Researcher: The target is an FeS cluster biogenesis domain-containing protein from Eubacteriales.

Target sequence: MLKVDIAPEAARYIQSKGGEIIIFRGTLSGCCGGTLPSPDMELGHPRRPLDNYSVENRTGITLYIDNELSAYNGRAEVTLGKNLWWSSLSFKYYED

Starting minibinder: SEEFDRILAEFARRMDAAGIPEFYLEYVDENGNVYTARKRADGDIIKSEFPNQGLPPHIRYRV

Backbone model:
Amino acid sequence: MLKVDIAPEAARYIQSKGGEIIIFRGTLSGCCGGTLPSPDMELGHPRRPLDNYSVENRTGITLYIDNELSAYNGRAEVTLGKNLWWSSLSFKYYED
Amino acid sequence: SEEFDRILAEFARRMDAAGIPEFYLEYVDENGNVYTARKRADGDIIKSEFPNQGLPPHIRYRV
């Protein structure tokens, strides 16, 4: 089971946006038409039935982890980046 | 990465100037690290990073 770490600043940002995030099975494109699956993140409430997700509750945050990700055992880090122009929610996934 | 942040900032400025509110941007560096950004209609940007994916370097976008 992958581990999801949410930094305090990111948690406050997520709370301000409705308090819900989804960890879903995304795909990375390749130059030769191939795709590579990877865990990825989106803000909001799931559009698919909740039976598809493992639900984790954090203070003020509901985390929906797609059950398709059961084979992943890496780490996901959710942080908040800021610069002179904007703030962005950042997701990083990697394996040990 | 600092390089991706520069690329994203320039791309976002161009999209804003063109009146395009949503986009997806993907950047793969020389080391095979993948960086993506999604801008939502509400103006939020979600960045993702996937180290060491072994993909060839490229930049792609969808609007």

Modeller: Every structure and binding verdict here is a prediction from a modelled interface, not a measurement.

Researcher: The first round puts E26S/E49K into the binder. What happens?

Modeller: The pair is predicted to destabilize the complex severely. Originally, E26 on strand 1 hydrogen-bonds to target S29, while E49 on strand 3 pairs with the backbone of target F91 and Y93 and touches K92. The variant has no reliable bound arrangement, so neither substitution can be singled out.

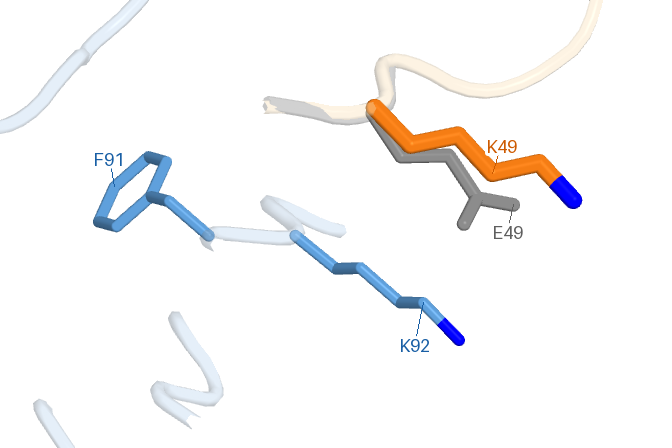
E49K beside target F91 and K92, with the old side chain gray, the new one orange and target residues blue. Here and below, any dashes link polar atoms that lie close in one sampled model; some don't hold up in repeat predictions, and the text doesn't count them.

Researcher: What about E26A alone?

Modeller: It is strongly disfavored by the calculation. Alanine cannot reproduce glutamate's hydrogen bonds to the side chain and backbone of target S29, and contacts farther away also lapse. That suggests E26 anchors this target loop.

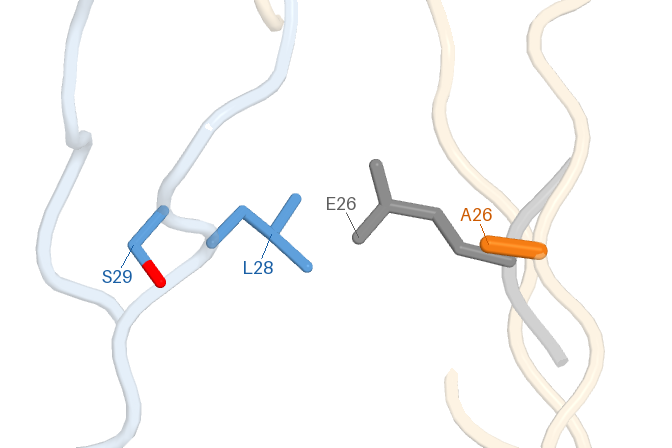
E26A near target L28 and S29.

Researcher: And R40K/S48N?

Modeller: The modelled interface deteriorates sharply. R40 on strand 2 normally forms a salt bridge with target E42 and bonds to the L43 backbone; S48 on strand 3 bonds to target D40 and touches F91. Shorter lysine or bulkier asparagine might spoil that geometry, but the variant's placement is too uncertain to tell.

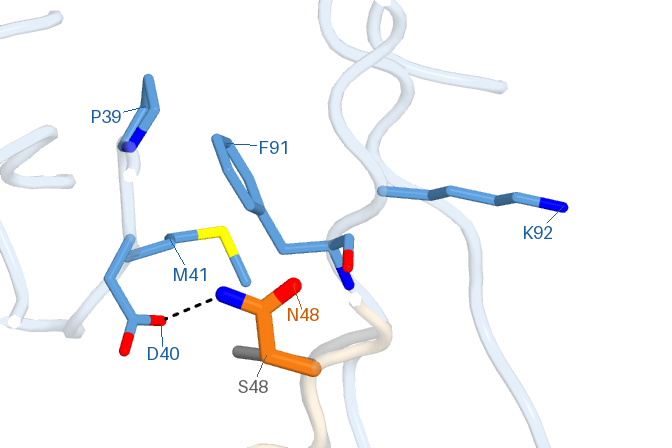
S48N with target P39, D40, M41, F91 and K92.

Researcher: How does P51W/H58S fare?

Modeller: It is expected to reduce affinity. The binder's loop proline lies against target K92 and Y94, whereas tryptophan, despite its size, keeps only K92. On strand 4, serine loses histidine's faint contact with target S29. The starting design remains the template.

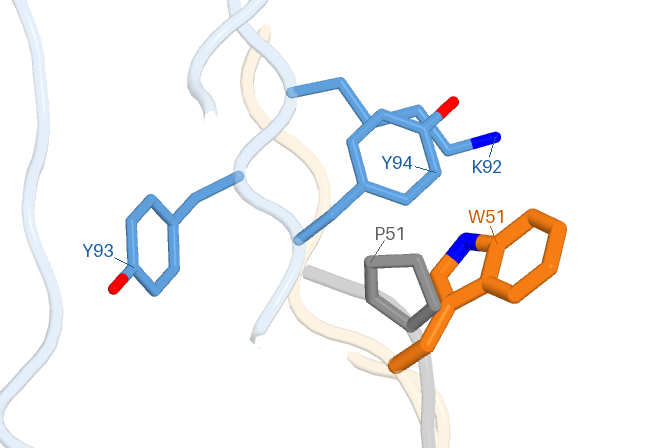
P51W beside target K92, Y93 and Y94.

Researcher: What does K47V/G54K do?

Modeller: This pair is predicted to stabilize the complex and becomes the template. On strand 3, valine gives up lysine's contacts with target S88 and S90 but preserves backbone pairing with L89 and F91. Loop position 54 has no lasting contact before or after. Valine's preference for strands may help, though the contacts don't explain the gain and neither substitution is tested alone.

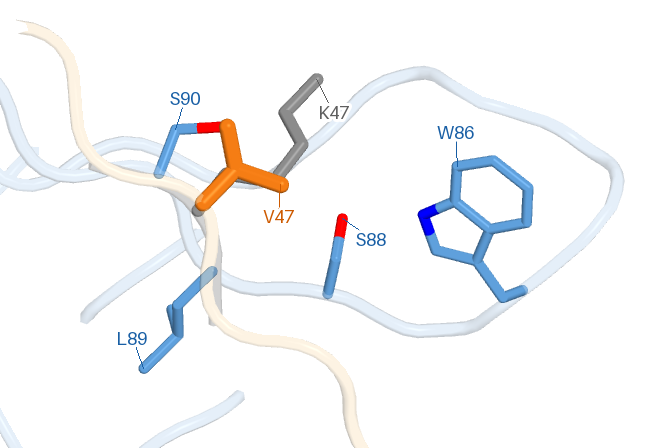
K47V alongside target W86, S88, L89 and S90.

Researcher: On that template, what about A9V/F50M?

Modeller: The calculation disfavors it. V9 on helix 1 makes fuller contact with target W86. However, the binder's F50 ring sits among target L28, S38, D40, F91 and Y93, and methionine retains only S38 and Y93. A flexible chain probably fills this site less well.

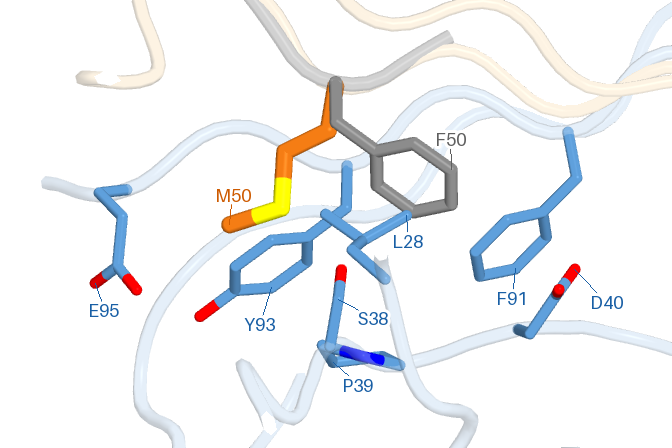
F50M among target L28, S38, D40, F91 and Y93.

Researcher: And I45S/E49Y, both on strand 3?

Modeller: Affinity is expected to fall. Serine still touches target W86 and adds a hydrogen bond to it, while tyrosine keeps glutamate's backbone pairing and contact with target K92. Isoleucine may suit the tryptophan's nonpolar face better, but these contacts don't settle the cause.

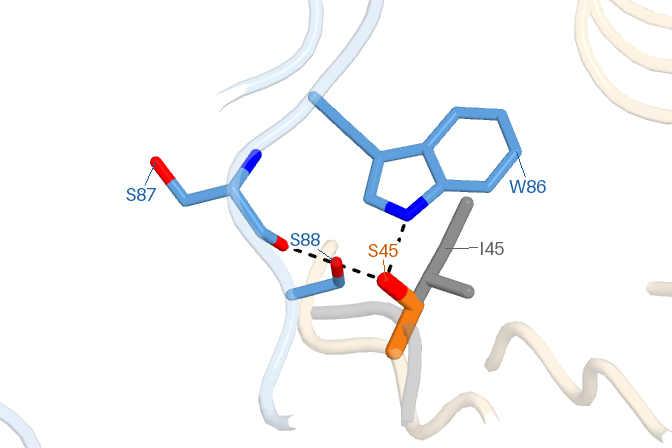
I45S near target W86, S87 and S88.

Researcher: What comes of T36V?

Modeller: It is predicted to destabilize the complex. The strand 2 threonine has no persistent target contact, and valine only grazes target L28. Nearby, binder R38 loses its salt bridge to target E42 and its bond to the M41 backbone, so the cost may be indirect.

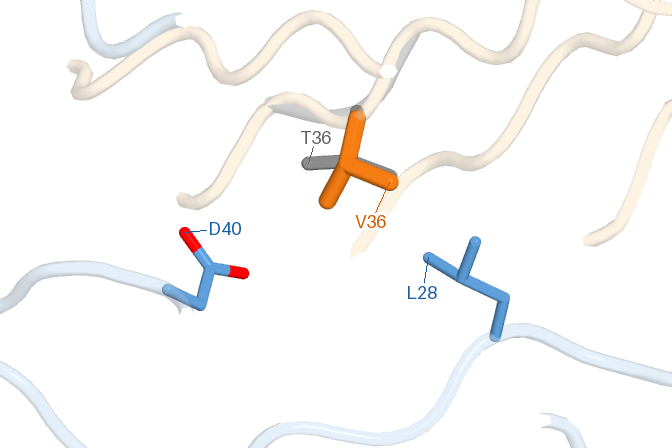
T36V with target L28 and D40.

Researcher: How about F50Y?

Modeller: The modelled interface improves, and Y50 joins the template. The ring stays against target L28, S38 and Y93, though it leaves F91, and the residue now hydrogen-bonds to target D40 and the P39 backbone. Tyrosine's hydroxyl plausibly satisfies the polar edge of a site that suits an aromatic ring.

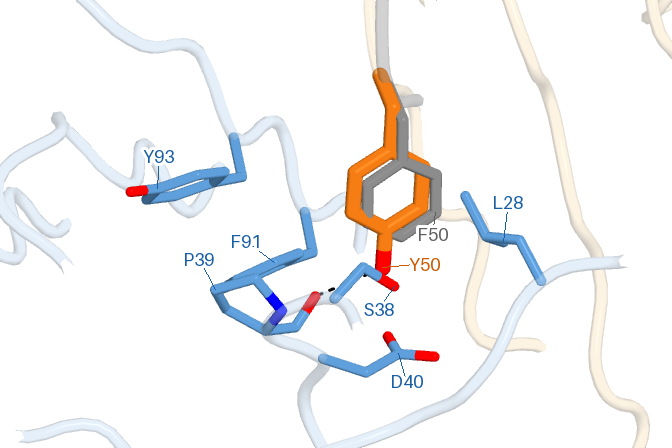
F50Y among target L28, S38, P39, D40, F91 and Y93.

Researcher: What does the round with V47I/H58K show?

Modeller: Predicted affinity is essentially unchanged, so the template stays. Isoleucine keeps the backbone pairing and reaches target S88. Lysine bonds to the backbone of target S29 and G30, where histidine only brushes S29. Extra contacts need not bring a net gain.

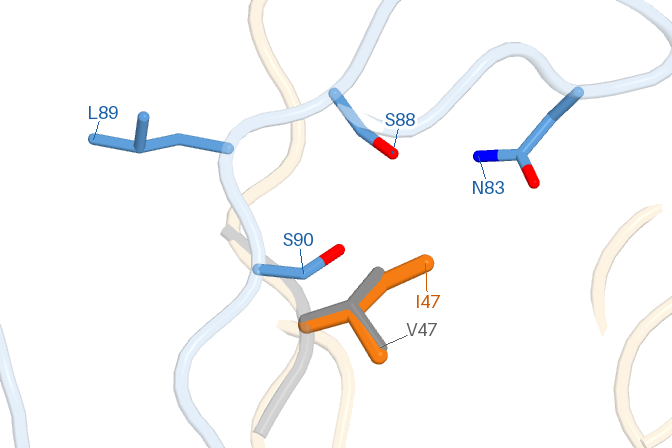
V47I beside target N83, S88, L89 and S90.

Researcher: And Q53R/H58Y?

Modeller: The pair is favored by the calculation, and both substitutions are carried forward. In the binder's loop, glutamine only skims target L36; arginine lies along L28, bonds to the P37 backbone and forms a salt bridge with E95. Y58 rests against target G30 and C31 and bonds to the G30 backbone. Longer reach may help at both positions, but their shares can't be separated.

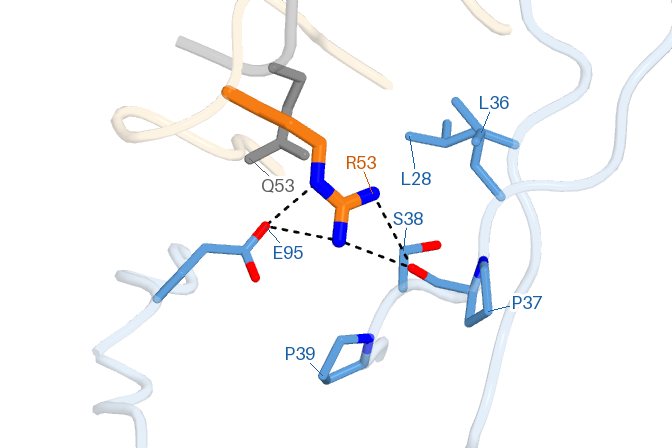
Q53R with target L28, L36, P37 and E95.

Researcher: What happens with E26D?

Modeller: It is expected to reduce affinity greatly. Aspartate keeps the charge and the bond to the target S29 backbone, but loses the bond to its side chain and the close fit against L28 and S29. Together with E26A, this suggests that glutamate's length matters and charge alone is insufficient.

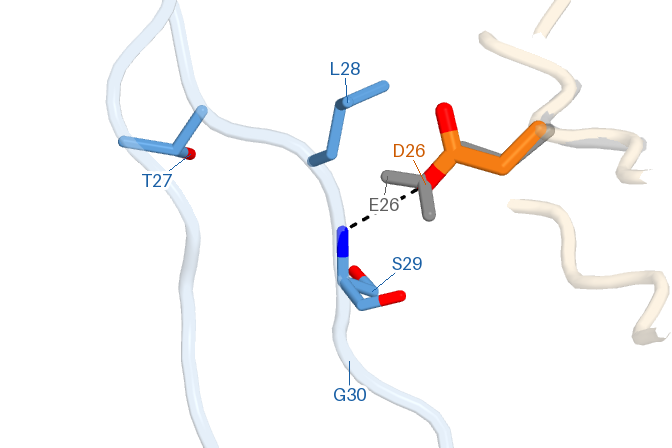
E26D beside target T27, L28, S29 and G30.

Researcher: How does A12E/I46Q compare?

Modeller: The modelled interface deteriorates badly. Position 12 on helix 1 makes no stable target contact either way. I46 on strand 3 nestles against target M41 and L89; glutamine gains a bond to the M41 backbone but loses L89. A polar amide probably suits that hydrophobic patch poorly, although E12 could also contribute.

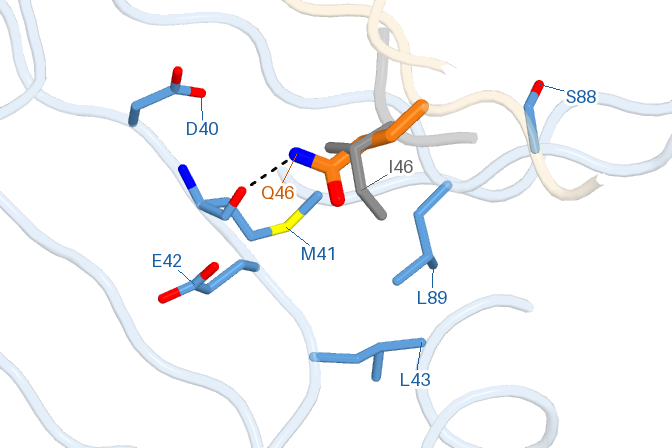
I46Q near target M41, E42, L43 and L89.

Researcher: What about E49S alone?

Modeller: It is disfavored by the calculation. Backbone pairing with target F91 and Y93 survives, but contact with K92 disappears. A long acidic side chain may complement that lysine better than a short neutral one.

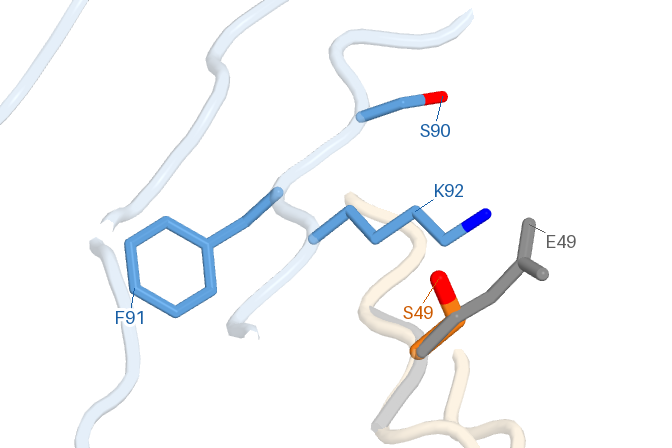
E49S alongside target S90, F91 and K92.

Researcher: And D5Y/V34L?

Modeller: Together they are predicted to destabilize the complex. Position 5 on helix 1 trades a glancing contact with target N83 for one with S90. Position 34 on strand 2 touches target L28 either way, but binder E26 loses its own contact with L28. The larger leucine may crowd this region.

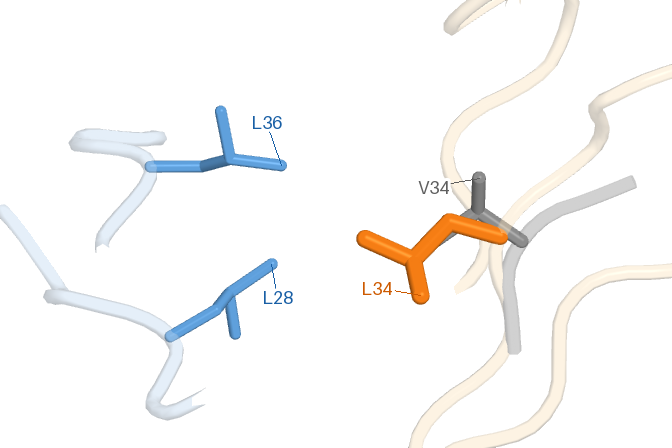
V34L near target L28 and L36.

Researcher: What does D44Q/P51F give?

Modeller: Lower affinity is expected. D44 on strand 3 hydrogen-bonds to target Y13 and forms a salt bridge with K17, whereas neutral glutamine merely leans against K17. F51 keeps target Y94 and adds K92. The lost polar bonds are a plausible cause, though neither substitution is isolated.

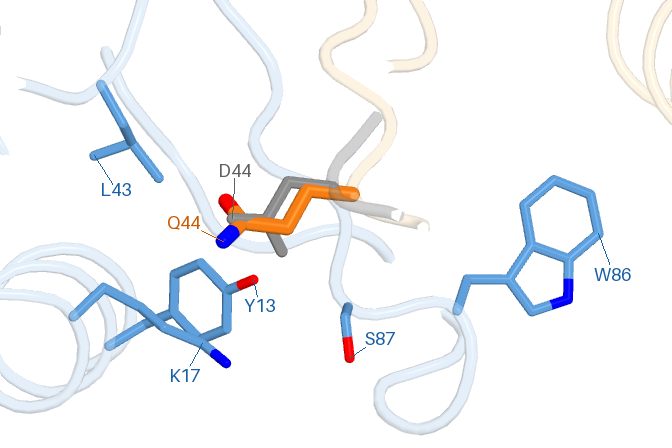
D44Q with target Y13, K17, L43, W86 and S87.

Researcher: Which design comes out best overall?

Modeller: The one carrying K47V/F50Y/Q53R/G54K/H58Y. It is predicted to bind far better than the start, and its interface is modelled with confidence.

Final sequence: SEEFDRILAEFARRMDAAGIPEFYLEYVDENGNVYTARKRADGDIIVSEYPNRKLPPYIRYRV

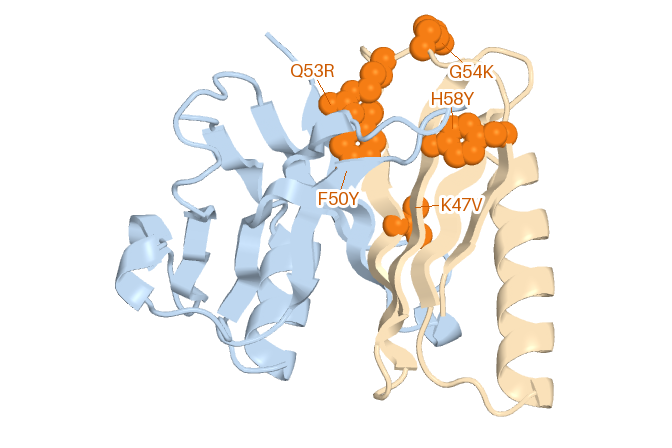
The final complex, with the target pale blue, the binder pale orange and side chains that differ from the start shown as orange spheres.

Researcher: So what does this target want from a binder?

Modeller: The predictions favor a binder strand that pairs with the backbone of target L89, F91 and Y93. Along it, they prefer glutamate at 49 beside target K92 and accept valine or isoleucine at 47. Paired substitutions suggest, less firmly, keeping hydrophobic I45 against target W86, hydrophobic I46 against M41 and L89, acidic D44 near Y13 and K17, and small, polar S48 at D40. On the neighbouring strand, the best model retains R38 for target D40 and R40 for the L43 backbone.

Glutamate at binder position 26, reaching target S29, and tyrosine at 50, offering both a ring and a hydroxyl, have direct support from single substitutions. Arginine at 53 and tyrosine at 58 are favored together, extending the interface to target E95 and along G30 and C31.

The calculations argue against shortening binder E26 or E49 and against valine at 36. More tentatively, they discourage polar residues at 45 and 46, removing the charge at 44 or the ring at 50, and adding bulk at 34 or 51.